# Substitutions in a nanobody against a BFN domain protein

Target, a BFN domain-containing protein from Eggerthellaceae (possibly a single domain of it): MIPVTVQTLIVSAAPSPSIIVLQPVEEIVQEGKSRIIPIWVGVNEATQMGIALEKARFSRPMTHDLFLDALTNLDAQIDHVVINDVQGATFFARLTLRQHDRLIDLDARPSDALALAVRQKAPIYIEEDVLERASFPYVLRRTEPEASEAELSEFKKFLEGLAPEDFEG

Starting nanobody: EVQLQESGGGLVQAGGSLRLSCAASGRNLRNYAMGWFRQAPGKEREFVAEIILIIDATYYADSVKGRFTISRDNAKNTVYLQMNSLKPEDTAVYYCAASGYDGGIKVYWGQGTQVTVSS

The two are predicted to dock like this:
Amino acid sequence: MIPVTVQTLIVSAAPSPSIIVLQPVEEIVQEGKSRIIPIWVGVNEATQMGIALEKARFSRPMTHDLFLDALTNLDAQIDHVVINDVQGATFFARLTLRQHDRLIDLDARPSDALALAVRQKAPIYIEEDVLERASFPYVLRRTEPEASEAELSEFKKFLEGLAPEDFEG
Amino acid sequence: EVQLQESGGGLVQAGGSLRLSCAASGRNLRNYAMGWFRQAPGKEREFVAEIILIIDATYYADSVKGRFTISRDNAKNTVYLQMNSLKPEDTAVYYCAASGYDGGIKVYWGQGTQVTVSS
Repeated sequence: MIPVTVQTLIVSAAPSPSIIVLQPVEEIVQEGKSRIIPIWVGVNEATQMGIALEKARFSRPMTHDLFLDALTNLDAQIDHVVINDVQGATFFARLTLRQHDRLIDLDARPSDALALAVRQKAPIYIEEDVLERASFPYVLRRTEPEASEAELSEFKKFLEGLAPEDFEG
Repeated sequence: EVQLQESGGGLVQAGGSLRLSCAASGRNLRNYAMGWFRQAPGKEREFVAEIILIIDATYYADSVKGRFTISRDNAKNTVYLQMNSLKPEDTAVYYCAASGYDGGIKVYWGQGTQVTVSS
């Protein structure tokens, strides 16, 4: 498992999907050699992620805050999240809870798992094979395009293949 | 605070070309989606094109695919819309927009530039 962080959230003003951008922690300081993982989400998921990144508080608990309150009242917490698979345009996440000495694995949407992990500052990982299949080189647009045109073309085709309805909750 | 300034609008004959520019100031825009919307008189503002700067991904409305190209110049913090094979239906005020996360979900708009395509 490779540790990653939420580098940013890109919210589209268009009918295009929004993107949660993950970046390997060890690559953050290496300009020109970094990789990113774009996780496509709908507007509702993007809003929830934005709220998590702001550490915003509301007079009423949001669903994710209620979920975390329930975990705390059951003597549980988020141990970690892993982005463990990608099939086509769809990413999958495993949310691991720790209750006393017990680890409990849950299947979760990446948007939910990531927002919860950000709220509790829990570690986030990606499986190495998912990182290799789904990452995008960060440097491709900062320099002359000497990076592989095949890599860029494949990524652009992936993005063009996404349908807006795939990102509605 | 992000400020967006459009330029390059004008009058052009059908079949002609025009390039719009959107210069951004105030913040590093690498983590933003930037794009163009247009509004014809009496109509709602509609999406034209978008570029996601961090991954250089582009999206287009069906009505402009193959005719318009969005691009960027990071050194000038500027996004361009190359409009080819213009039609009278492309007549509108074109607005630049930037959206992203910046202490909250933010959308910034320019003041607009008029494009008029004559028969």

The site centred on a target strand containing Thr8, Leu9 and Ile10, and on the following loop, Val11 to Pro17, which is rich in small residues. The binder's CDR2 lay against a hydrophobic surface formed by target Ile10, Ile19, Ile36, Trp40, Phe136 and Tyr138. CDR3 reached from the loop to a target helix bearing Gly50 and Glu54, while framework Phe37 and Phe47 covered target Ala13 to Pro15.

The structures and binding effects described here came from computation, and none was measured. Each mutant was compared with the template, meaning the best design up to that point. Residues are numbered sequentially along each chain, with no antibody numbering scheme.

## 1. Ile105Trp

Ile105, in the binder's CDR3, rested against target Val11. With tryptophan there, the mutant ranked worse and was set aside. No reliable binding pose emerged, so its contacts could not be read. The indole ring may have been too bulky for the space beside the target loop.

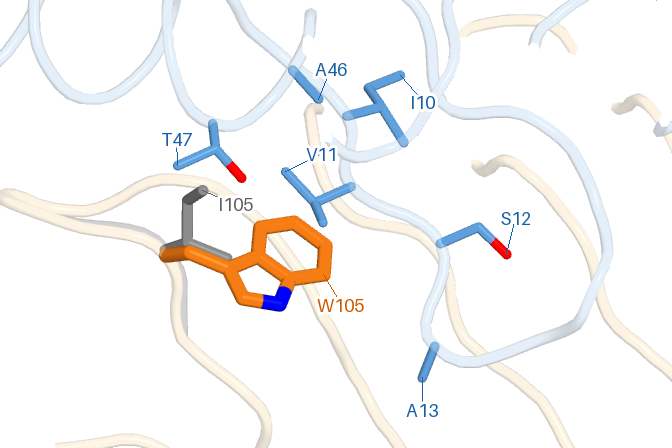
Ile105Trp laid onto the template's pose near target Val11, Ala46 and Thr47, with the old side chain gray, the new one orange and target residues blue. Here and below, any dashes link polar atoms that lie close in one sampled model; only those that persist from model to model count as bonds in the text.

## 2. Tyr101Leu

Tyr101 of CDR3 lay against target Leu9, Gly50, Leu53 and Glu54. It also paired main chain to main chain with Leu9 and hydrogen-bonded to the backbone of Glu54. Leucine was predicted to be roughly neutral, and the template kept its tyrosine.

Leu101 touched the same residues without the hydrogen bonds. The pose shifted, costing CDR2 some packing against target Ile36 and Trp40. Covering this part of the helix probably mattered more than those particular polar contacts.

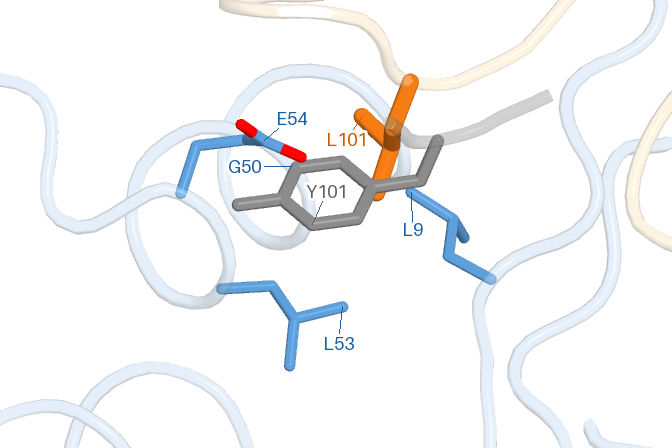
Tyr101Leu with target Leu9, Gly50, Leu53 and Glu54.

## 3. Glu50Leu

The binder's Glu50, in CDR2, formed hydrogen bonds with target Ser12 and Ser16. Predicted affinity fell with leucine, so glutamate stayed. The mutant could not be placed with confidence. A carboxylate is a good acceptor for serine hydroxyls, and a hydrocarbon side chain presumably left those groups without a partner.

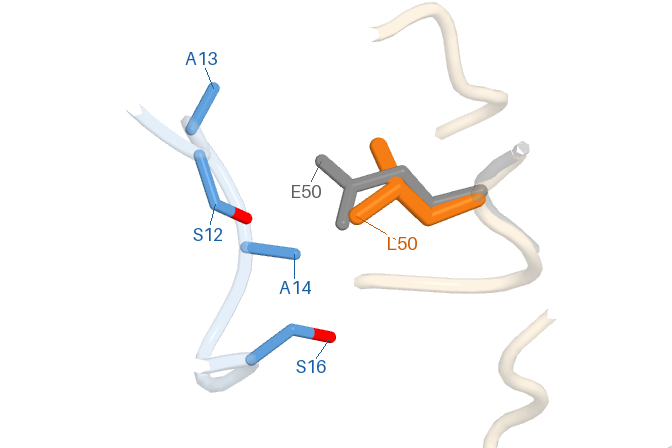
Glu50Leu laid onto the template's pose, with target Ser12, Ala13, Ala14 and Ser16.

## 4. Gly104Arg

Gly104 in CDR3 used its backbone to hydrogen-bond to target Glu54. Arginine was predicted to impair binding and was not adopted. Although a salt bridge to the glutamate was conceivable, no dependable complex was obtained. Glycine permits backbone angles that other residues resist, and CDR3 may have needed that freedom.

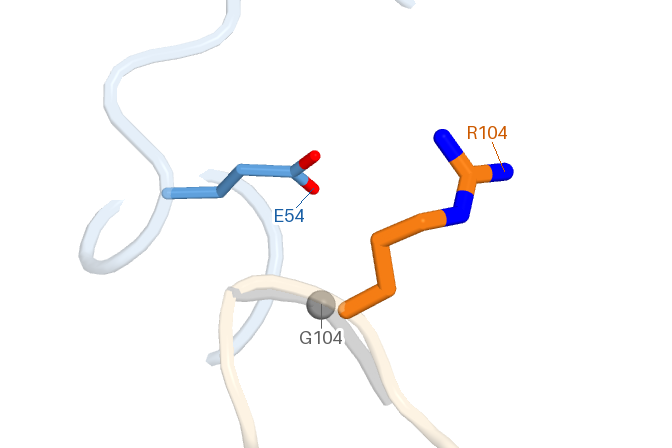
Gly104Arg with target Glu54.

## 5. Ser99Glu

Ser99 of CDR3 made hydrogen bonds to the backbone of target Val11 and Ala13. The glutamate mutant ranked worse, leaving the template unchanged. Its position on the target was uncertain. A short hydroxyl side chain can approach a backbone closely and both donate and accept hydrogen bonds, a role that the longer, charged glutamate probably could not fill.

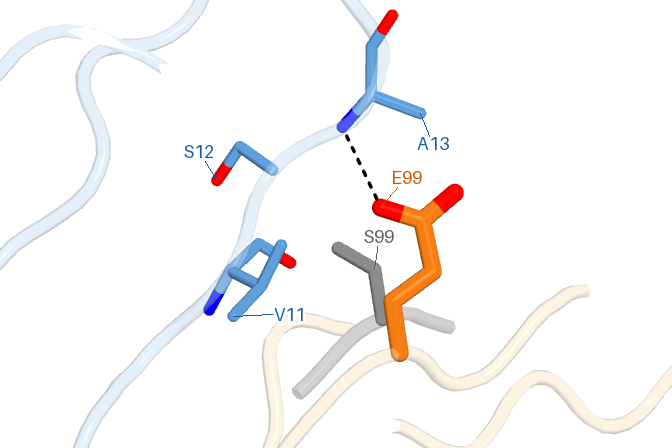
Ser99Glu with target Val11, Ser12 and Ala13.

## 6. Ile54Leu/Ile55Phe

In CDR2, Ile54 contacted target Ile10, Ile36 and Tyr138, while Ile55 contacted target Ile36, Trp40 and Phe136. Predicted affinity rose when they became leucine and phenylalanine, and the double mutant became the template.

In a shifted pose, Leu54 packed only against target Ile10, whereas Phe55 spread across target Ile10, Ile19, Ile36, Tyr138, Phe155 and Leu159. Binder Asn31, Asp56 and Thr58 gained contacts with target Thr8, Lys156 and Glu160, respectively. Some contacts disappeared, including the hydrogen bond from binder Gly104 to target Glu54. A broad aromatic ring plausibly suited this hydrophobic surface, but neither substitution was tested alone, so the credit belonged to the pair.

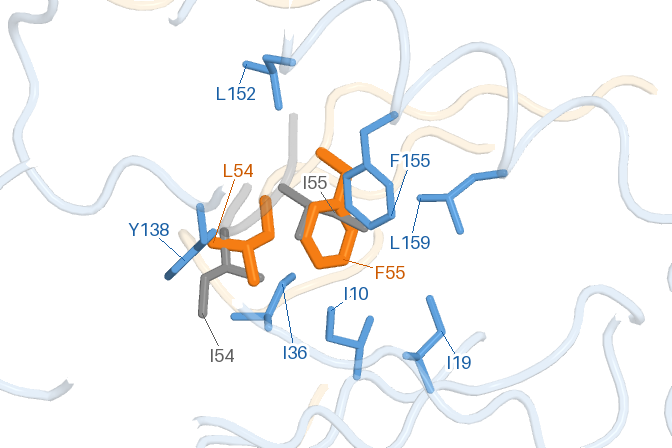
Ile54Leu/Ile55Phe with target Ile10, Ile19, Ile36, Tyr138, Phe155 and Leu159.

## 7. Asp56Arg/Gly100Pro

Asp56 of CDR2 leaned on target Lys156 and made a backbone hydrogen bond to it, while Gly100 of CDR3 only grazed target Val11. With arginine and proline in their places, the mutant ranked far worse, and both substitutions were dropped.

There was no trustworthy pose to inspect. Arginine might have been repelled by the lysine, and proline might have distorted the backbone next to binder Ser99. Either or both could have been responsible.

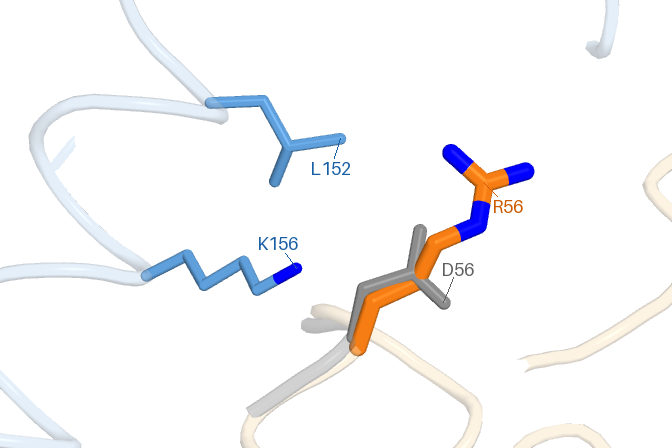
Asp56Arg laid onto the template's pose, with target Leu152 and Lys156.

## 8. Ser99Glu

Glutamate was tried again, now on the Leu54/Phe55 template, where binder Ser99 still bonded to the backbone of target Val11 and Ala13 and also packed against Ala13. The substitution was again predicted to be harmful and was discarded. As before, the complex could not be modelled confidently, which suggested a local problem that the CDR2 changes had not relieved.

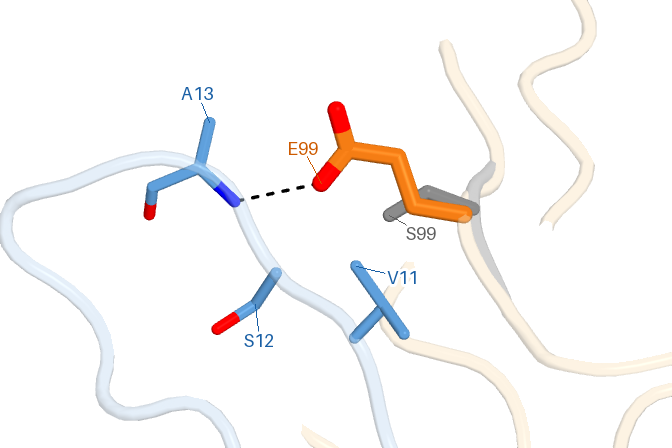
Ser99Glu beside target Val11, Ser12 and Ala13.

## 9. Ser99Tyr

The same binder serine, with its hydrogen bonds to the target loop's backbone, was next replaced by tyrosine. Predicted affinity fell, and serine was retained.

Tyr99 lay against target Ser12 and Ala13 without those bonds. Binder Glu50 and Ile52 gained some packing, but Asn31 lost its hydrogen bond to target Thr8, and binder Phe47 and Asp56 also lost contacts. Tyrosine apparently carried its hydroxyl too far from the main chain to stand in for serine.

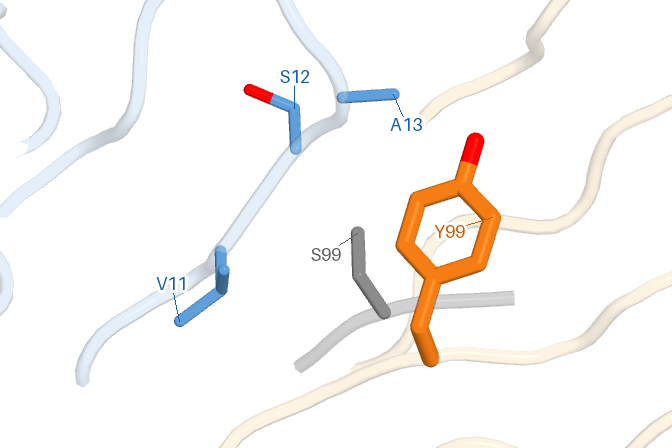
Ser99Tyr with target Val11, Ser12 and Ala13.

## 10. Ala33Arg

Ala33 in CDR1 made only marginal contact with target Val11 and Ser12. The arginine mutant ranked worse and was not carried forward. It gave no convincing pose. Light contact need not mean spare room, and a long, charged side chain may have crowded the target loop.

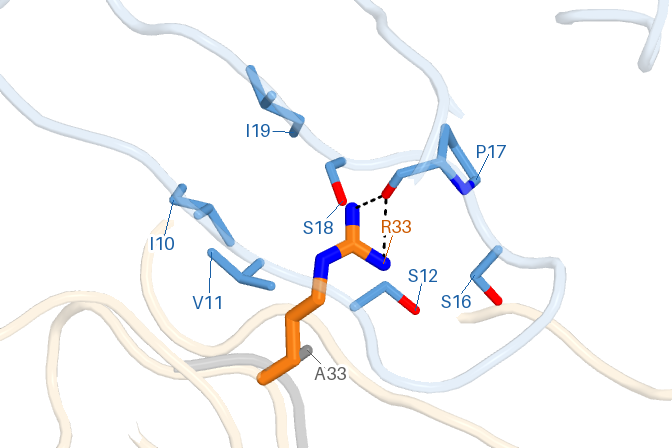
Ala33Arg with target Ile10, Val11, Ser12, Ser16 and Ile19.

## 11. Tyr101Trp

In the current template, Tyr101 of CDR3 touched target Leu9, Gly50 and Leu53 and hydrogen-bonded to the backbone of Glu54. Tryptophan was predicted to improve binding and entered the template.

Trp101 lay along target Thr47, Gly50, Ile51 and Glu54, with a hydrogen bond to Glu54. A glycine leaves a shallow hollow on a helix, and the flat indole probably covered this one more fully than tyrosine or leucine had, while still offering a hydrogen-bond donor.

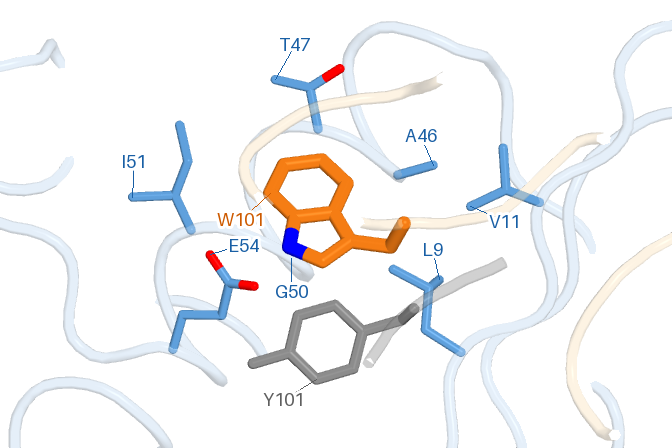
Tyr101Trp with target Leu9, Val11, Thr47, Gly50, Ile51 and Glu54.

## 12. Glu50Tyr

Binder Glu50 was hydrogen-bonded to target Ser12 and Ser16 and also touched Ala14. Tyrosine at this position ranked worse, so the template stood.

The ring packed against target Ser12 and Ala14, but the bonds to the serines were gone, as was a backbone hydrogen bond from binder Leu54 to target Tyr138. Packing seemed a poor exchange for a carboxylate that bridged the loop.

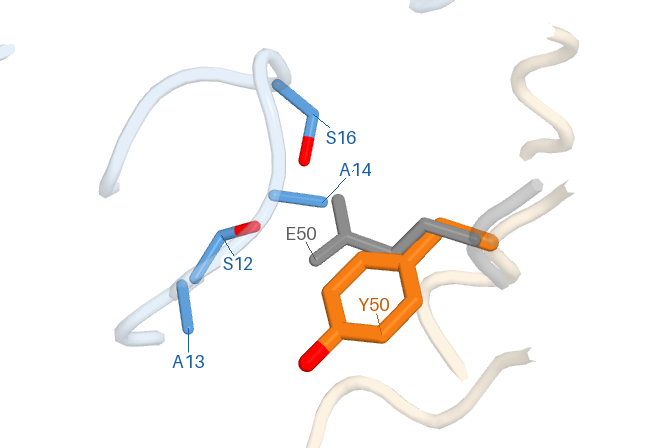
Glu50Tyr with target Ser12, Ala13, Ala14 and Ser16.

## 13. Ala57Ile

Ala57 of CDR2 sat against target Leu159. Isoleucine was predicted to be helpful, and this mutant became the template.

Ile57 itself merely brushed target Trp40, but the pose moved. Binder Leu54 gained packing against target Ile36 and lost its backbone hydrogen bond to Tyr138. Binder Phe55 exchanged target Tyr138 and Phe155 for Ile19 and Pro38. The benefit may have come from this reseating of CDR2 on the hydrophobic strands, since the new side chain's own contacts explained little.

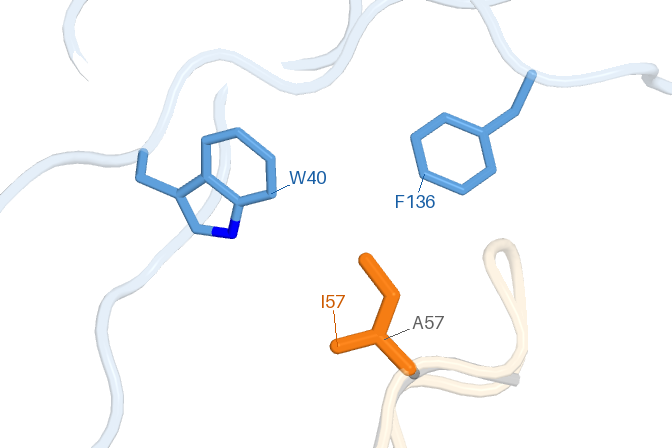
Ala57Ile with target Trp40 and Phe136, the old binder laid onto the new pose.

## 14. Tyr59His

Tyr59 of CDR2 covered target Ser16 and Pro17 and hydrogen-bonded to Trp40. With histidine, predicted affinity fell, and tyrosine was kept.

His59 made a hydrogen bond to target Ser16 but reproduced neither the packing nor the link to Trp40. The pose shifted, and binder Phe37, Leu54 and Trp101 each lost some packing. Binder Arg30 gained a hydrogen bond to target Tyr138 but came close to the like-charged target Arg141. The smaller ring was probably unable to span from the loop to Trp40.

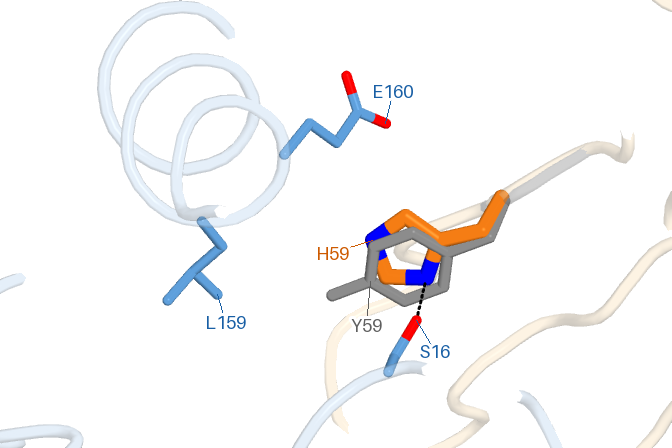
Tyr59His with target Ser16, Leu159 and Glu160, the old binder laid onto the new pose.

## 15. Gly100Ile

Gly100 in CDR3 was scarcely in contact with target Val11. The isoleucine mutant ranked better and took over as the template.

Ile100 also only skimmed Val11, so local contacts did not explain the gain. The pose shifted, and binder Arg30 acquired a hydrogen bond to target Tyr138. A β-branched residue may have stiffened CDR3 between Ser99 and Trp101, although this remained conjecture.

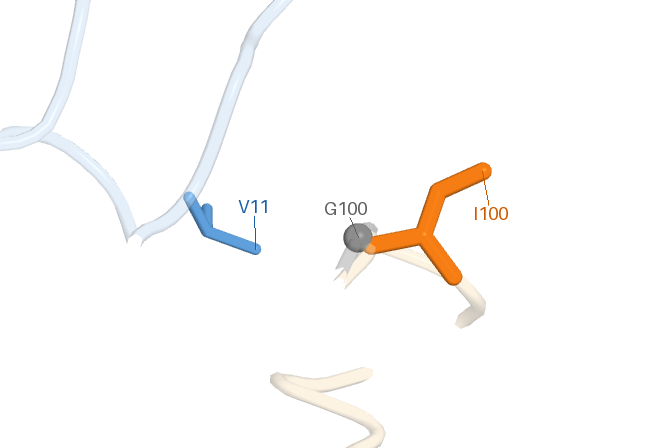
Gly100Ile with target Val11, the old binder laid onto the new pose.

## 16. Glu50Met

Binder Glu50, still hydrogen-bonded to target Ser12 and Ser16, was replaced by methionine. The substitution was predicted to impair binding and was not kept.

Met50 made only faint contact with target Ser12, Ala14 and Ser16. Methionine resembles glutamate in length and flexibility, so this result, together with those for leucine and tyrosine, pointed to the carboxylate as the feature that mattered.

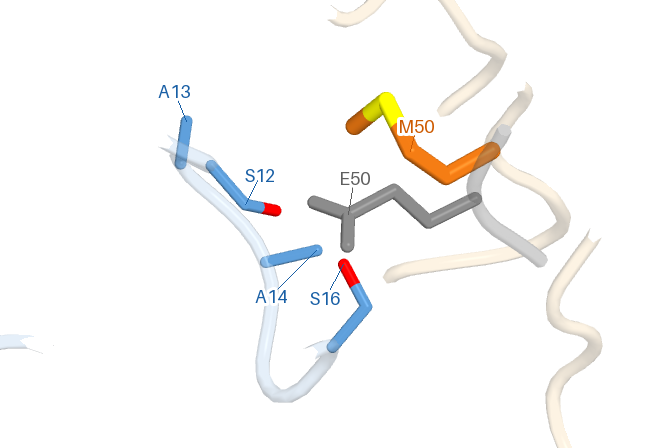
Glu50Met with target Ser12, Ala13, Ala14 and Ser16.

## The final design and what the predictions favored

Mutant 15 was the best design overall: EVQLQESGGGLVQAGGSLRLSCAASGRNLRNYAMGWFRQAPGKEREFVAEIILLFDITYYADSVKGRFTISRDNAKNTVYLQMNSLKPEDTAVYYCAASIWDGGIKVYWGQGTQVTVSS

It carried Ile54Leu/Ile55Phe/Ala57Ile/Gly100Ile/Tyr101Trp and ranked far better than the starting nanobody. Its interface was predicted with moderate confidence.

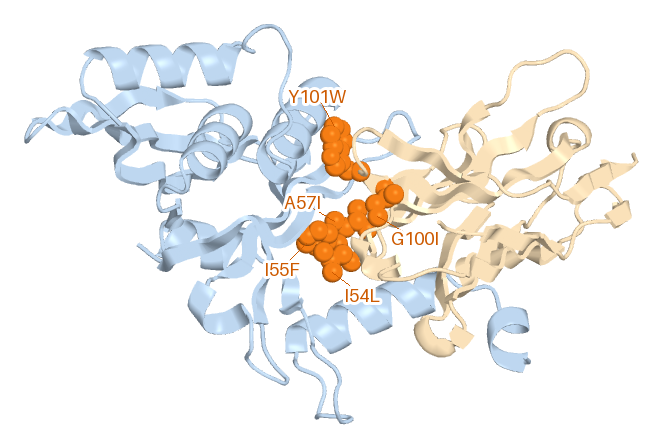
The final complex, with the target pale blue, the binder pale orange and the side chains that differ from the start as orange spheres.

On the target's strands and helix, the predictions favored broad hydrophobic coverage. Binder Leu54 and Phe55, introduced as a pair, finally covered target Ile10, Ile19, Val21, Ile36, Pro38, Phe136 and Tyr138. At binder position 101, tryptophan was preferred, lying over target Gly50 and hydrogen-bonding to Glu54. Isoleucine was favored at binder positions 57 and 100 despite little direct contact, perhaps through effects on loop shape and pose.

At the target's Val11 to Pro17 loop, the predictions favored precisely placed polar groups on the binder: the Glu50 carboxylate for the serines, the small Ser99 hydroxyl for the backbone, and Tyr59 reaching across to target Trp40. Binder Phe37 and Phe47, which were never varied, packed around this loop along with Ile105.

The predictions argued against exchanging those polar groups for packing alone, lengthening binder residue 99 or shortening Tyr59 to histidine. They also disfavored arginine at binder positions 33 and 104, tryptophan at 105, and the Asp56Arg/Gly100Pro combination. Larger rings were favored over the target's strands and helix, whereas its loop was best served by keeping the existing hydrogen bonds intact and uncrowded.